The starting design was a 66-residue minibinder against a MaoC-like domain-containing protein from Chloropicon primus.

Target sequence: MAMAMAMATRCSRSVCTAMASSTASMSCTSRDIVAIGDAYVKEASFTPEDVKQFVHLTGDENPIHQKAVALVPGWLTASIFPSIIGSEFPGSLYLEQSVRFKKKIYVGEGLTAKLVVKRVQGRQAVFDTQCFHDDTGEVVVEGEARALLKQGKGGKQ

Starting binder: QIRLRNMDVSKVITVDGVPFAFRLRGRLLTIRNLSKEPISYEEAERLANEAMARFQRRLDELERQQ

The two are predicted to dock like this:
């Protein structure tokens, strides 16, 4: 696997595609919502406050989440996957997720979530879902998701 | 392994005739397979990995030019 990411310069750029008069919206109407091989990669980390709110919300009283360097609940980490889909495809329905929790994650540790479209049938898509520990490169969460998608943010209707 | 920064970069990288559109915005990288024909997940993954390696080298170059 030759995928790597280096430090990058901060660059702010806004690109507006002007509509051609008679061909408006062609780029928005002619493609499926996603294609096999599409991927979404997002960096994340969790603060002590994030864990505190999550365990209070869910009623999880496990003391391993309450230590000075708290263990992040595995489901909180896995929640990154549906957050990406829901944000990228507003109105989508997350239907299924398998998850294996492979390594412990502590507050403040950097994580990278990666979703890759494995299969598409109509508006349903199956994603390979992985989360990596930034410092070690190890997979900390892996699984598969299925969702019923709606048009993405870049594809206005 | 992957280290994303708050930046805004877009580029199309073509591998073996298959174009991949990369968009890095903030801490999210979106990669779109723009192939006009269906390809298997394994082939798409192989091609996307090569495209990603090229994209990573471009980001490294941009960093050095700062």
């Amino acid at each position: 696997m030759a995928m790597a990411m280096a430090m990058a310069t901060r660059c702010s750029r806004s690109v507006c595609t002007a509509m051609a008069s008679s061909t408006a919206s062609m780029s928005c109407t002619s493609r499926d919502i996603v294609a096999i091989g599409d991927a979404y990669v997002k960096e994340a980390s969790f603060t002590p406050e994030d864990v505190k709110q999550f365990v209070h919300l869910t009623g999880d009283e496990n003391p391993i989440h309450q230590k000075a360097v708290a263990l992040v609940p595995g489901w909180l980490t896995a929640s990154i996957f549906p957050s990406i889909i829901g944000s990228e495809f507003p109105g989508s329905l997350y239907l299924e997720q398998s998850v294996r929790f492979k390594k412990k994650i502590y507050v403040g540790e950097g994580l990278t979530a990666k979703l890759v479209v494995k299969r598409v049938q109509g508006r349903q898509a199956v994603f390979d879902t992985q989360c990596f520990h930034d410092d070690t490169g190890e997979v900390v969460v892996e699984g598969e998701a299925r969702a019923l998608l709606k048009q993405g943010k870049g594809g206005k209707q | 392994q992957i280290r994303l920064r708050n930046m805004d970069v877009s580029k199309v990288i073509t591998v073996d005739g298959v174009p991949f559109a990369f968009r890095l915005r903030g801490r999210l990288l979106t990669i779109r397979n723009l192939s006009k024909e269906p390809i298997s997940y394994e082939e798409a993954e192989r091609l996307a990995n090569e495209a990603m390696a090229r994209f990573q080298r471009r980001l490294d170059e941009l960093e050095r030019q700062q």

The binder laid its third strand along the target's D38 to E43 stretch, with main-chain hydrogen bonds from binder R27, L29 and I31 to target E43, V41 and A39, respectively. Binder R32 formed a salt bridge with target D38, binder L4 rested against target V41 and E43, and Y41 on the binder's first helix covered target I36, V116, V117 and K118.

All structures and effects here are computed predictions, plausible but never measured. Each round mutated the best binder so far, which I'll call the template.

Carrying I2L and D60E, the first variant probably bound about as well as the template, which stayed. Binder I2 had only grazed target V41, and leucine made no lasting contact. Position 60, on the helix, engaged nothing with either acid. The pose moved somewhat, but these conservative swaps had little to disturb.

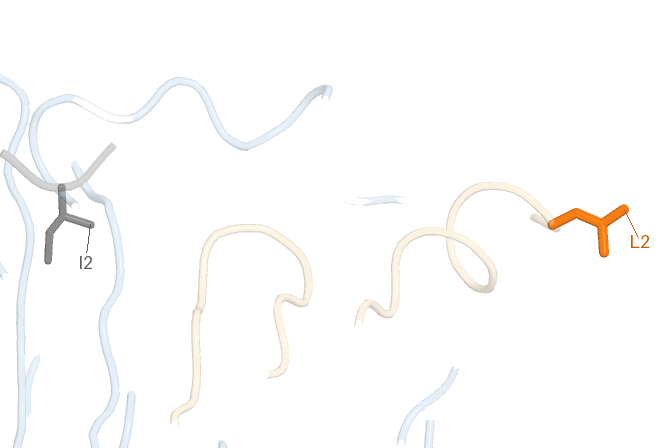
I2L, with the old binder overlaid on the new pose and no target residue near enough to draw; close-ups show old side chains gray, new ones orange and target residues blue. Each close-up shows one of several predicted models, with close polar atoms joined by dashes; some don't hold up in repeat predictions, and the text doesn't count them.

Think of the next pair, R3Q and I31D, as a large predicted downgrade. Binder R3 had merely brushed target E43, but I31 both hydrogen-bonded to target A39 and leaned against it. The variant could not be placed reliably. I suspect the aspartate, a poor strand former that put charge where a hydrophobic contact had been, though it wasn't tested alone.

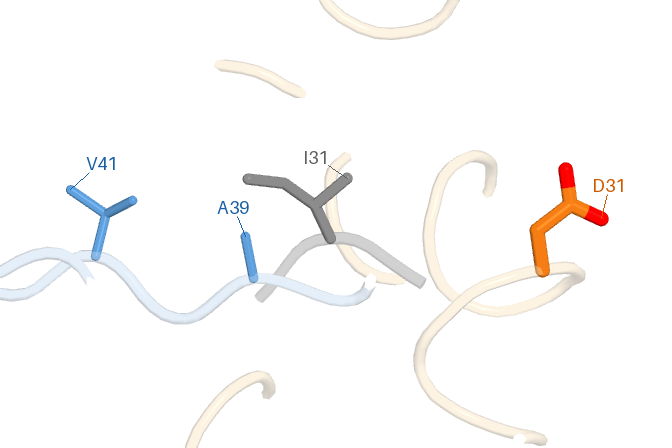
I31D overlaid on the earlier pose, beside target A39 and V41.

With R3M, M7H, D8M and T30F in place, the target was engaged far worse in the model. Binder positions 3, 7 and 8 made no lasting contact afterward. F30 still met target Y40, as threonine had, but the binder took a different pose. The ring may have been too bulky, or the other mutations may have disturbed the fold.

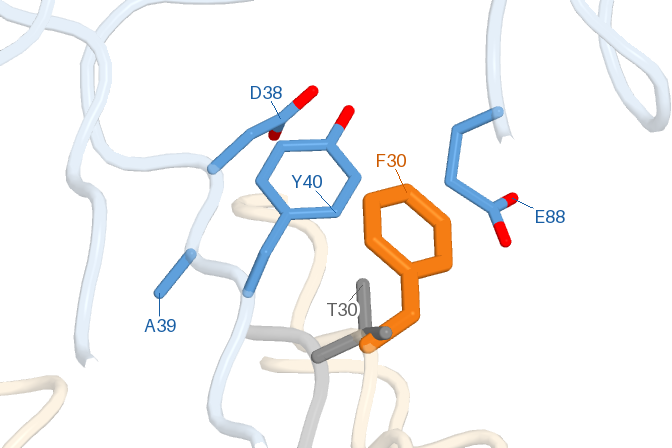
T30F with target D38, A39, Y40 and E88.

As a result of Q1K, L28Y, A44N and E63I, predicted affinity decreased. Binder L28 had touched target K42 and E88; tyrosine spread over target Y40, V41 and K42 and hydrogen-bonded to E88. Binder N44 pressed against target G37, while K1 and I63 stayed clear. However, binder R32 and N33 lost their hydrogen bonds to the backbone of target I33 and I36, so gains at one end of the strand may have come at the other end's expense.

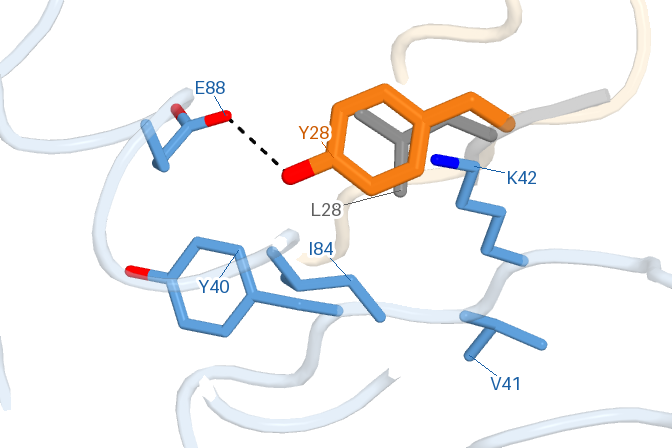
L28Y among target Y40, V41, K42, I84 and E88.

Carrying T30V and N33V, the binder was probably stronger, and it became the template. Binder V30 kept the contact with target Y40. Binder V33 gave up asparagine's hydrogen bond to target I36, but settled against target G37 and kept its backbone bond to target D38. Valine favors strands, so either mutation or both may have steadied the pairing edge.

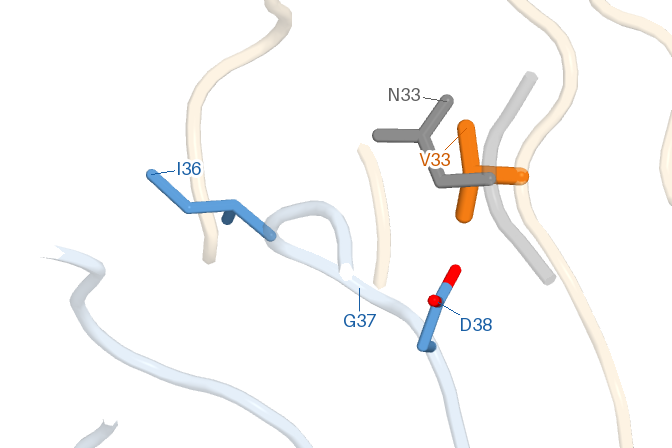
N33V beside target I36, G37 and D38.

Think of Q1R with Y41L as neutral for predicted binding, leaving the template unchanged. Binder position 1 lost only glancing contacts. Leucine at binder position 41 still reached target I36 and K118, though not V116 or V117, and binder L4 slipped off target V41. Apparently a smaller hydrophobe could cover enough of the tyrosine's patch.

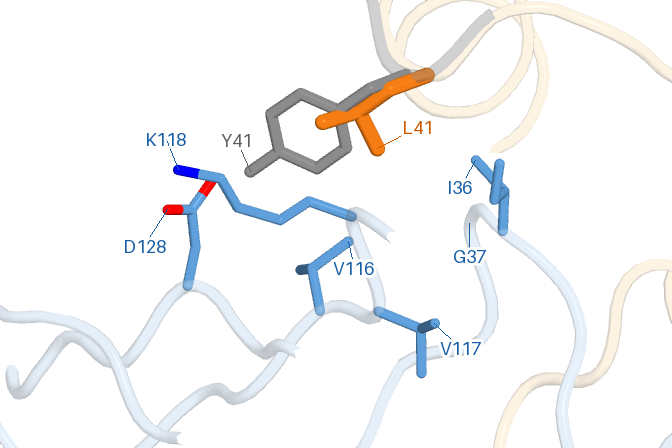
Y41L facing target I36, G37, V116, V117, K118 and D128.

With R32V alone in place, modelled engagement was far worse. The binder's arginine had lain against target D38, formed a salt bridge with it and hydrogen-bonded to the backbone of target I33. Valine held none of this, and the binder adopted another pose. Strand preference evidently could not replace the reach and charge that probably helped position the binder.

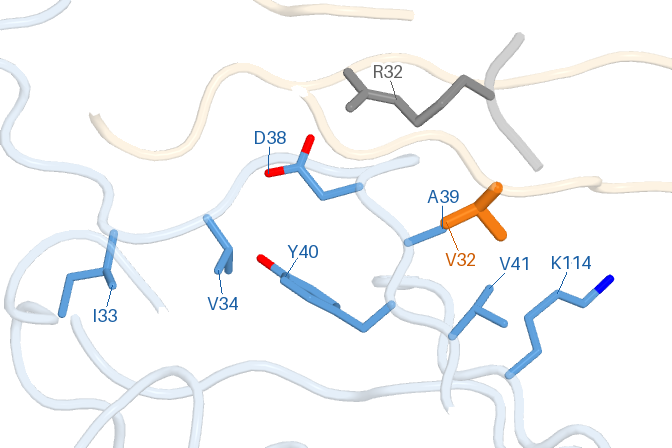
R32V with target I33, D38, Y40 and their neighbors.

As a result of R3N, L4R, L28V and Y41W, expected affinity fell and the pose changed. Binder position 4 abandoned target V41, K42 and E43 for a hydrogen bond to the backbone of target M5, and N3 held nothing. Binder V28 moved from target E88 to Y40 and K42, while W41 traded target I36 for D128. Losing the leucine's hydrophobic contacts is one plausible cause among several.

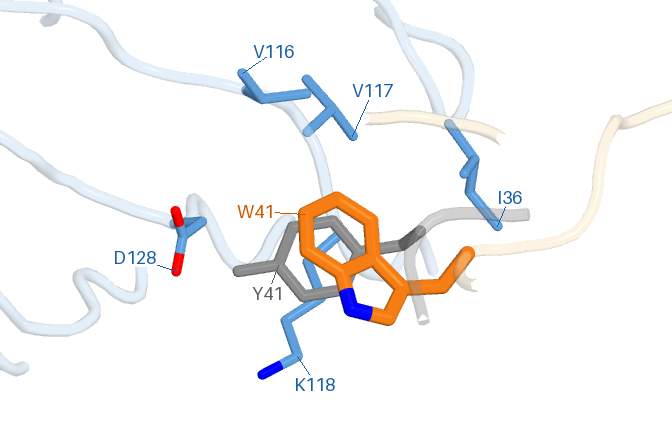
Y41W near target I36, V116, V117, K118 and D128.

Carrying just R5Y, the binder was probably stronger, and this became the new template. Neither residue at this binder loop position held on to the target, so direct contacts don't explain the gain. The pose shifted and binder I2 came to rest on target V41, which hints at an indirect effect on the N-terminal loop.

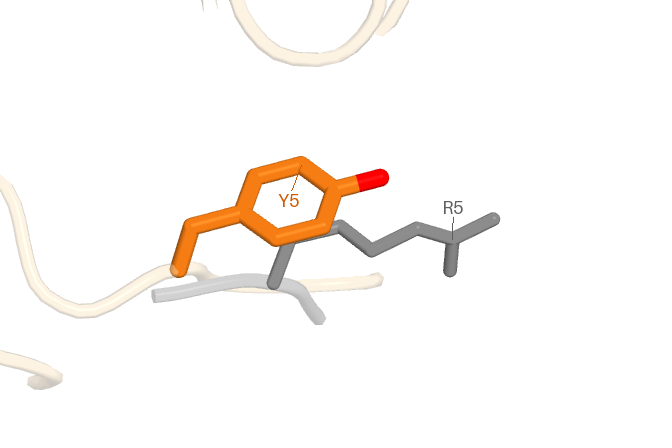
R5Y, with no target residue close enough to draw.

Think of L28P plus I31L as a major predicted downgrade. Binder L28 had touched target E88 and I31 had paired with target A39, but the variant had no dependable placement. Proline lacks a backbone NH and distorts strands, while leucine gives up isoleucine's strand-favoring branching. Either could have undermined the pairing.

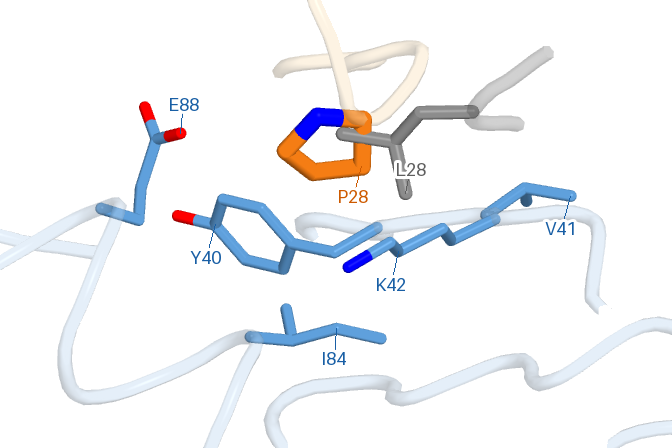
L28P with target Y40, V41, K42, I84 and E88.

With K11R in place, the target was predicted to be engaged about as well as by the template, which was retained. This position on the binder's first strand had no lasting target contact before or after, and the charge was unchanged.

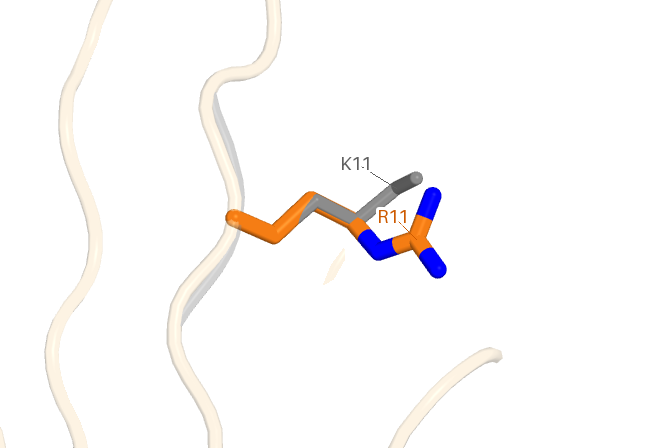
K11R, with the old binder overlaid on the new pose and no target residue within drawing range.

As a result of L29V, L34M, P38V and Y41R, predicted affinity dropped sharply, and no trustworthy pose emerged. Binder L29 had paired with target V41, P38 had touched target R31, and L34 had been free of the target. Arginine at binder position 41 would bring positive charge to a largely hydrophobic patch beside target K118. That looks unfavorable, but the blame can't be separated.

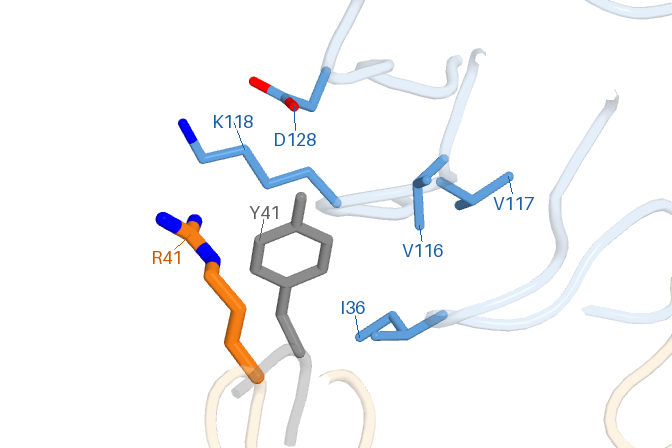
Y41R overlaid on the earlier pose, near target I36, V116, V117, K118 and D128.

Carrying L28R and I39L, the binder was probably no different in strength, so neither was kept. Binder position 28 exchanged its contact with target E88 for one with target K42, and loop position 39 only skimmed target I36 with either side chain. Neither looked like an anchor.

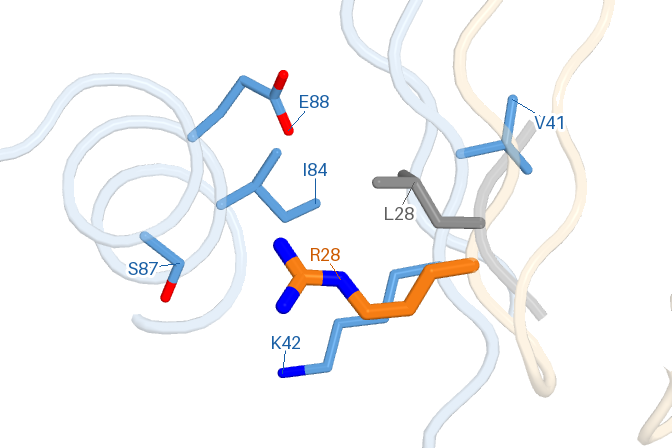
L28R beside target V41, K42, I84, S87 and E88.

Think of L4M, R27M, K36L and S40D together as a predicted downgrade. Binder M4 preserved leucine's contacts and added target K42. Binder M27 kept the backbone bond to target E43 but lost the salt bridge that arginine had made with it in this template. Binder L36 found target M5, D40 lost a faint touch on target I36, and I2 left target V41. The missing salt bridge may have contributed.

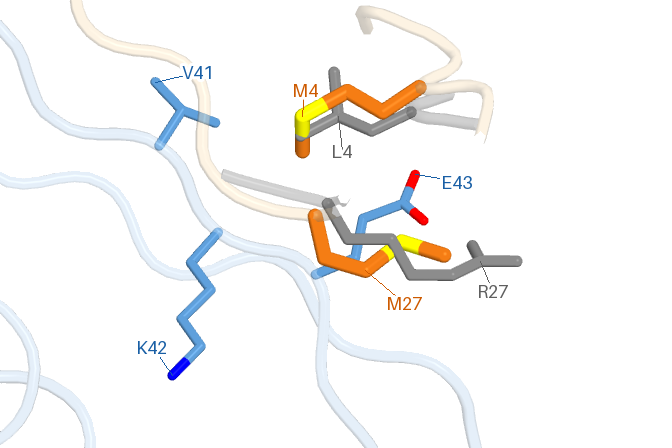
L4M and R27M with target V41, K42 and E43.

With L4P, L29T, V30A and A44G in place, modelled engagement was much poorer. Binder T29 and A30 still met target V41 and Y40, but P4 lost all of leucine's contacts and G44 no longer brushed target I36 and G37. Binder R27 also lost its salt bridge to target E43, and a new one between binder R23 and target E88 apparently didn't compensate. Glycine may have weakened the helix as well.

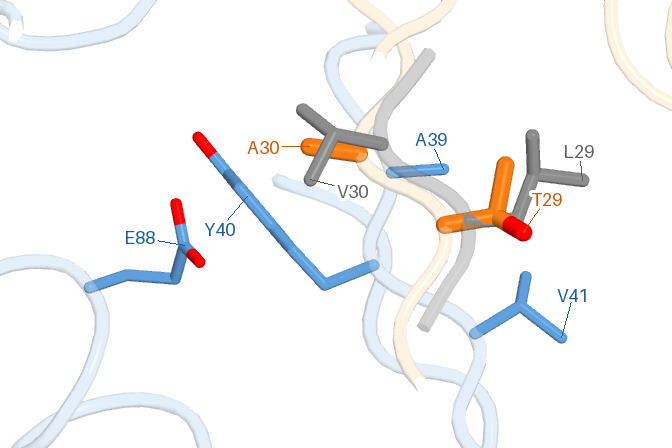
L29T and V30A beside target A39, Y40, V41 and E88.

As a result of L28R by itself, predicted affinity held, and the template stayed. Where the binder's leucine had rested on target E88, arginine only grazed target V41, K42, S87 and E88. No salt bridge formed, a reminder that a nearby opposite charge doesn't guarantee one.

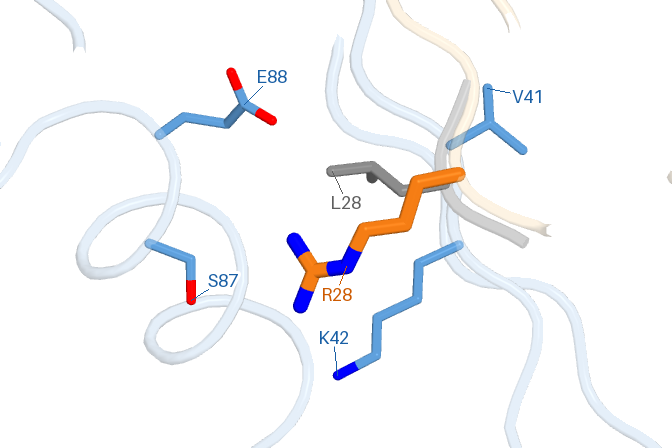
L28R near target V41, K42, S87 and E88.

Carrying I2R, the binder was probably far weaker. Position 2 lost its contact with target V41, and binder L4 let go of target V41 and E43, backbone bond included. Binder R25 gained a salt bridge to target E88, to little avail. Since leucine had been tolerated here earlier, my inference is that the loop needed a hydrophobe at position 2 to stay seated.

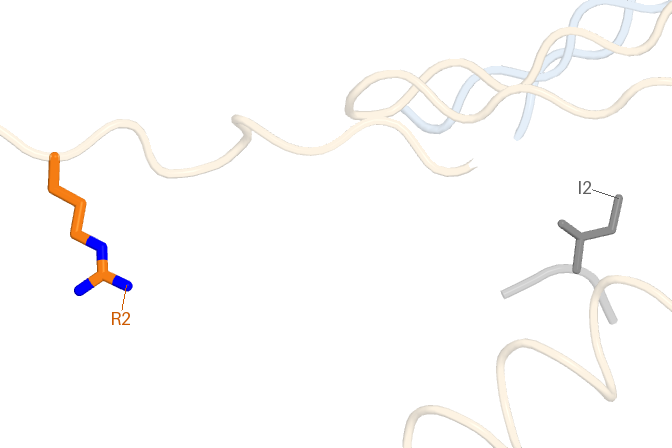
I2R, with the old binder overlaid on the new pose and no target residue near enough to show.

Think of L28R, I39L, E45T and M52E as a predicted upgrade, and all were carried forward. On the binder's helix, M52 had made no lasting contact, whereas E52 formed a salt bridge with target K114; position 45 stayed clear. Binder R28 lay against target K42 despite their like charges, and L39 still skimmed target I36. Binder Q1 gained target F132 as I2 left target V41. Because L28R with I39L had been neutral, the helix mutations probably made the difference, with the salt bridge the likeliest reason.

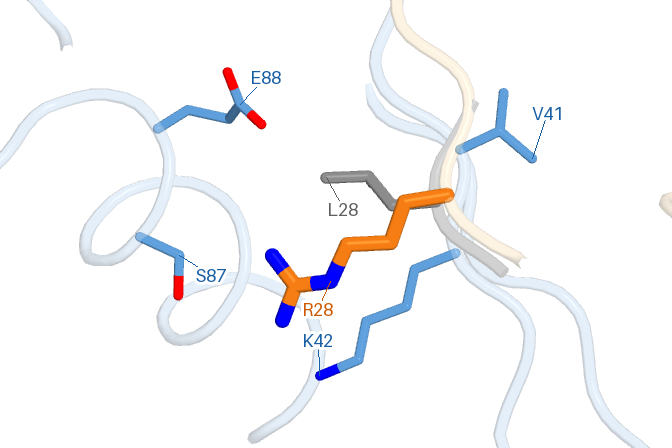
L28R alongside target V41, K42, S87 and E88.

With L29F and A44V in place, predicted engagement was far worse. Binder F29 kept leucine's backbone bond and side-chain contact with target V41, and binder V44 touched target G37 as well as I36. The contacts don't explain the loss. Larger side chains may have crowded the binder's core or the interface, and valine suits a helix less than alanine does.

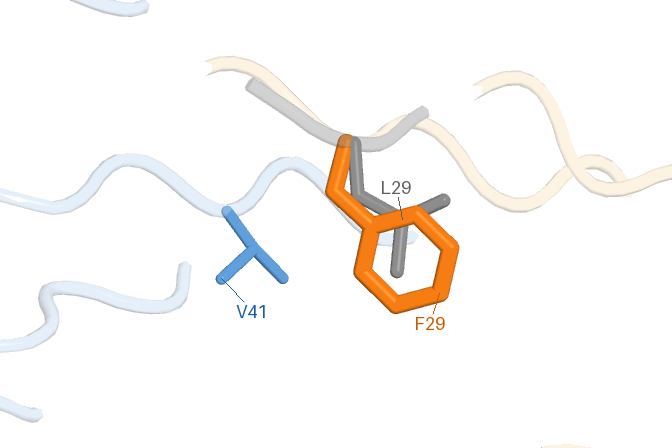
L29F against target V41.

The best design overall therefore carried R5Y, L28R, T30V, N33V, I39L, E45T and M52E. It was predicted to bind far better than the starting design, with a confidently modelled interface.

Final binder: QIRLYNMDVSKVITVDGVPFAFRLRGRRLVIRVLSKEPLSYEEATRLANEAEARFQRRLDELERQQ

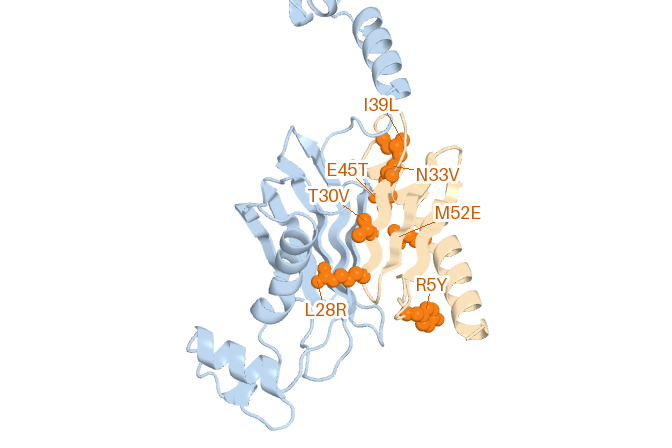
The final complex, with the target pale blue, the binder pale orange and side chains that differ from the start as orange spheres.

For this target, the predictions favored an intact binder strand from position 27 to 33, paired with target D38 to E43. That meant leucine at 29, isoleucine at 31 and compact valines at 30 and 33. They also favored arginine at 32 against target D38 (finally reaching the backbone of target Q157 too), arginine at 27 for target E43, and probably glutamate at 52 for target K114.

Around that strand, the models preferred hydrophobes at binder positions 2 and 4, tyrosine at 5, tyrosine or leucine at 41 over target I36 and K118, and alanine at 44. Binder position 28 accepted leucine or arginine. The clearest things to avoid were arginine at binder position 2 and valine at 32, each a large predicted loss on its own. On weaker evidence from combined mutations, I would also avoid proline at 4 or 28, aspartate at 31, arginine at 4 or 41, and phenylalanine at 29 or 30.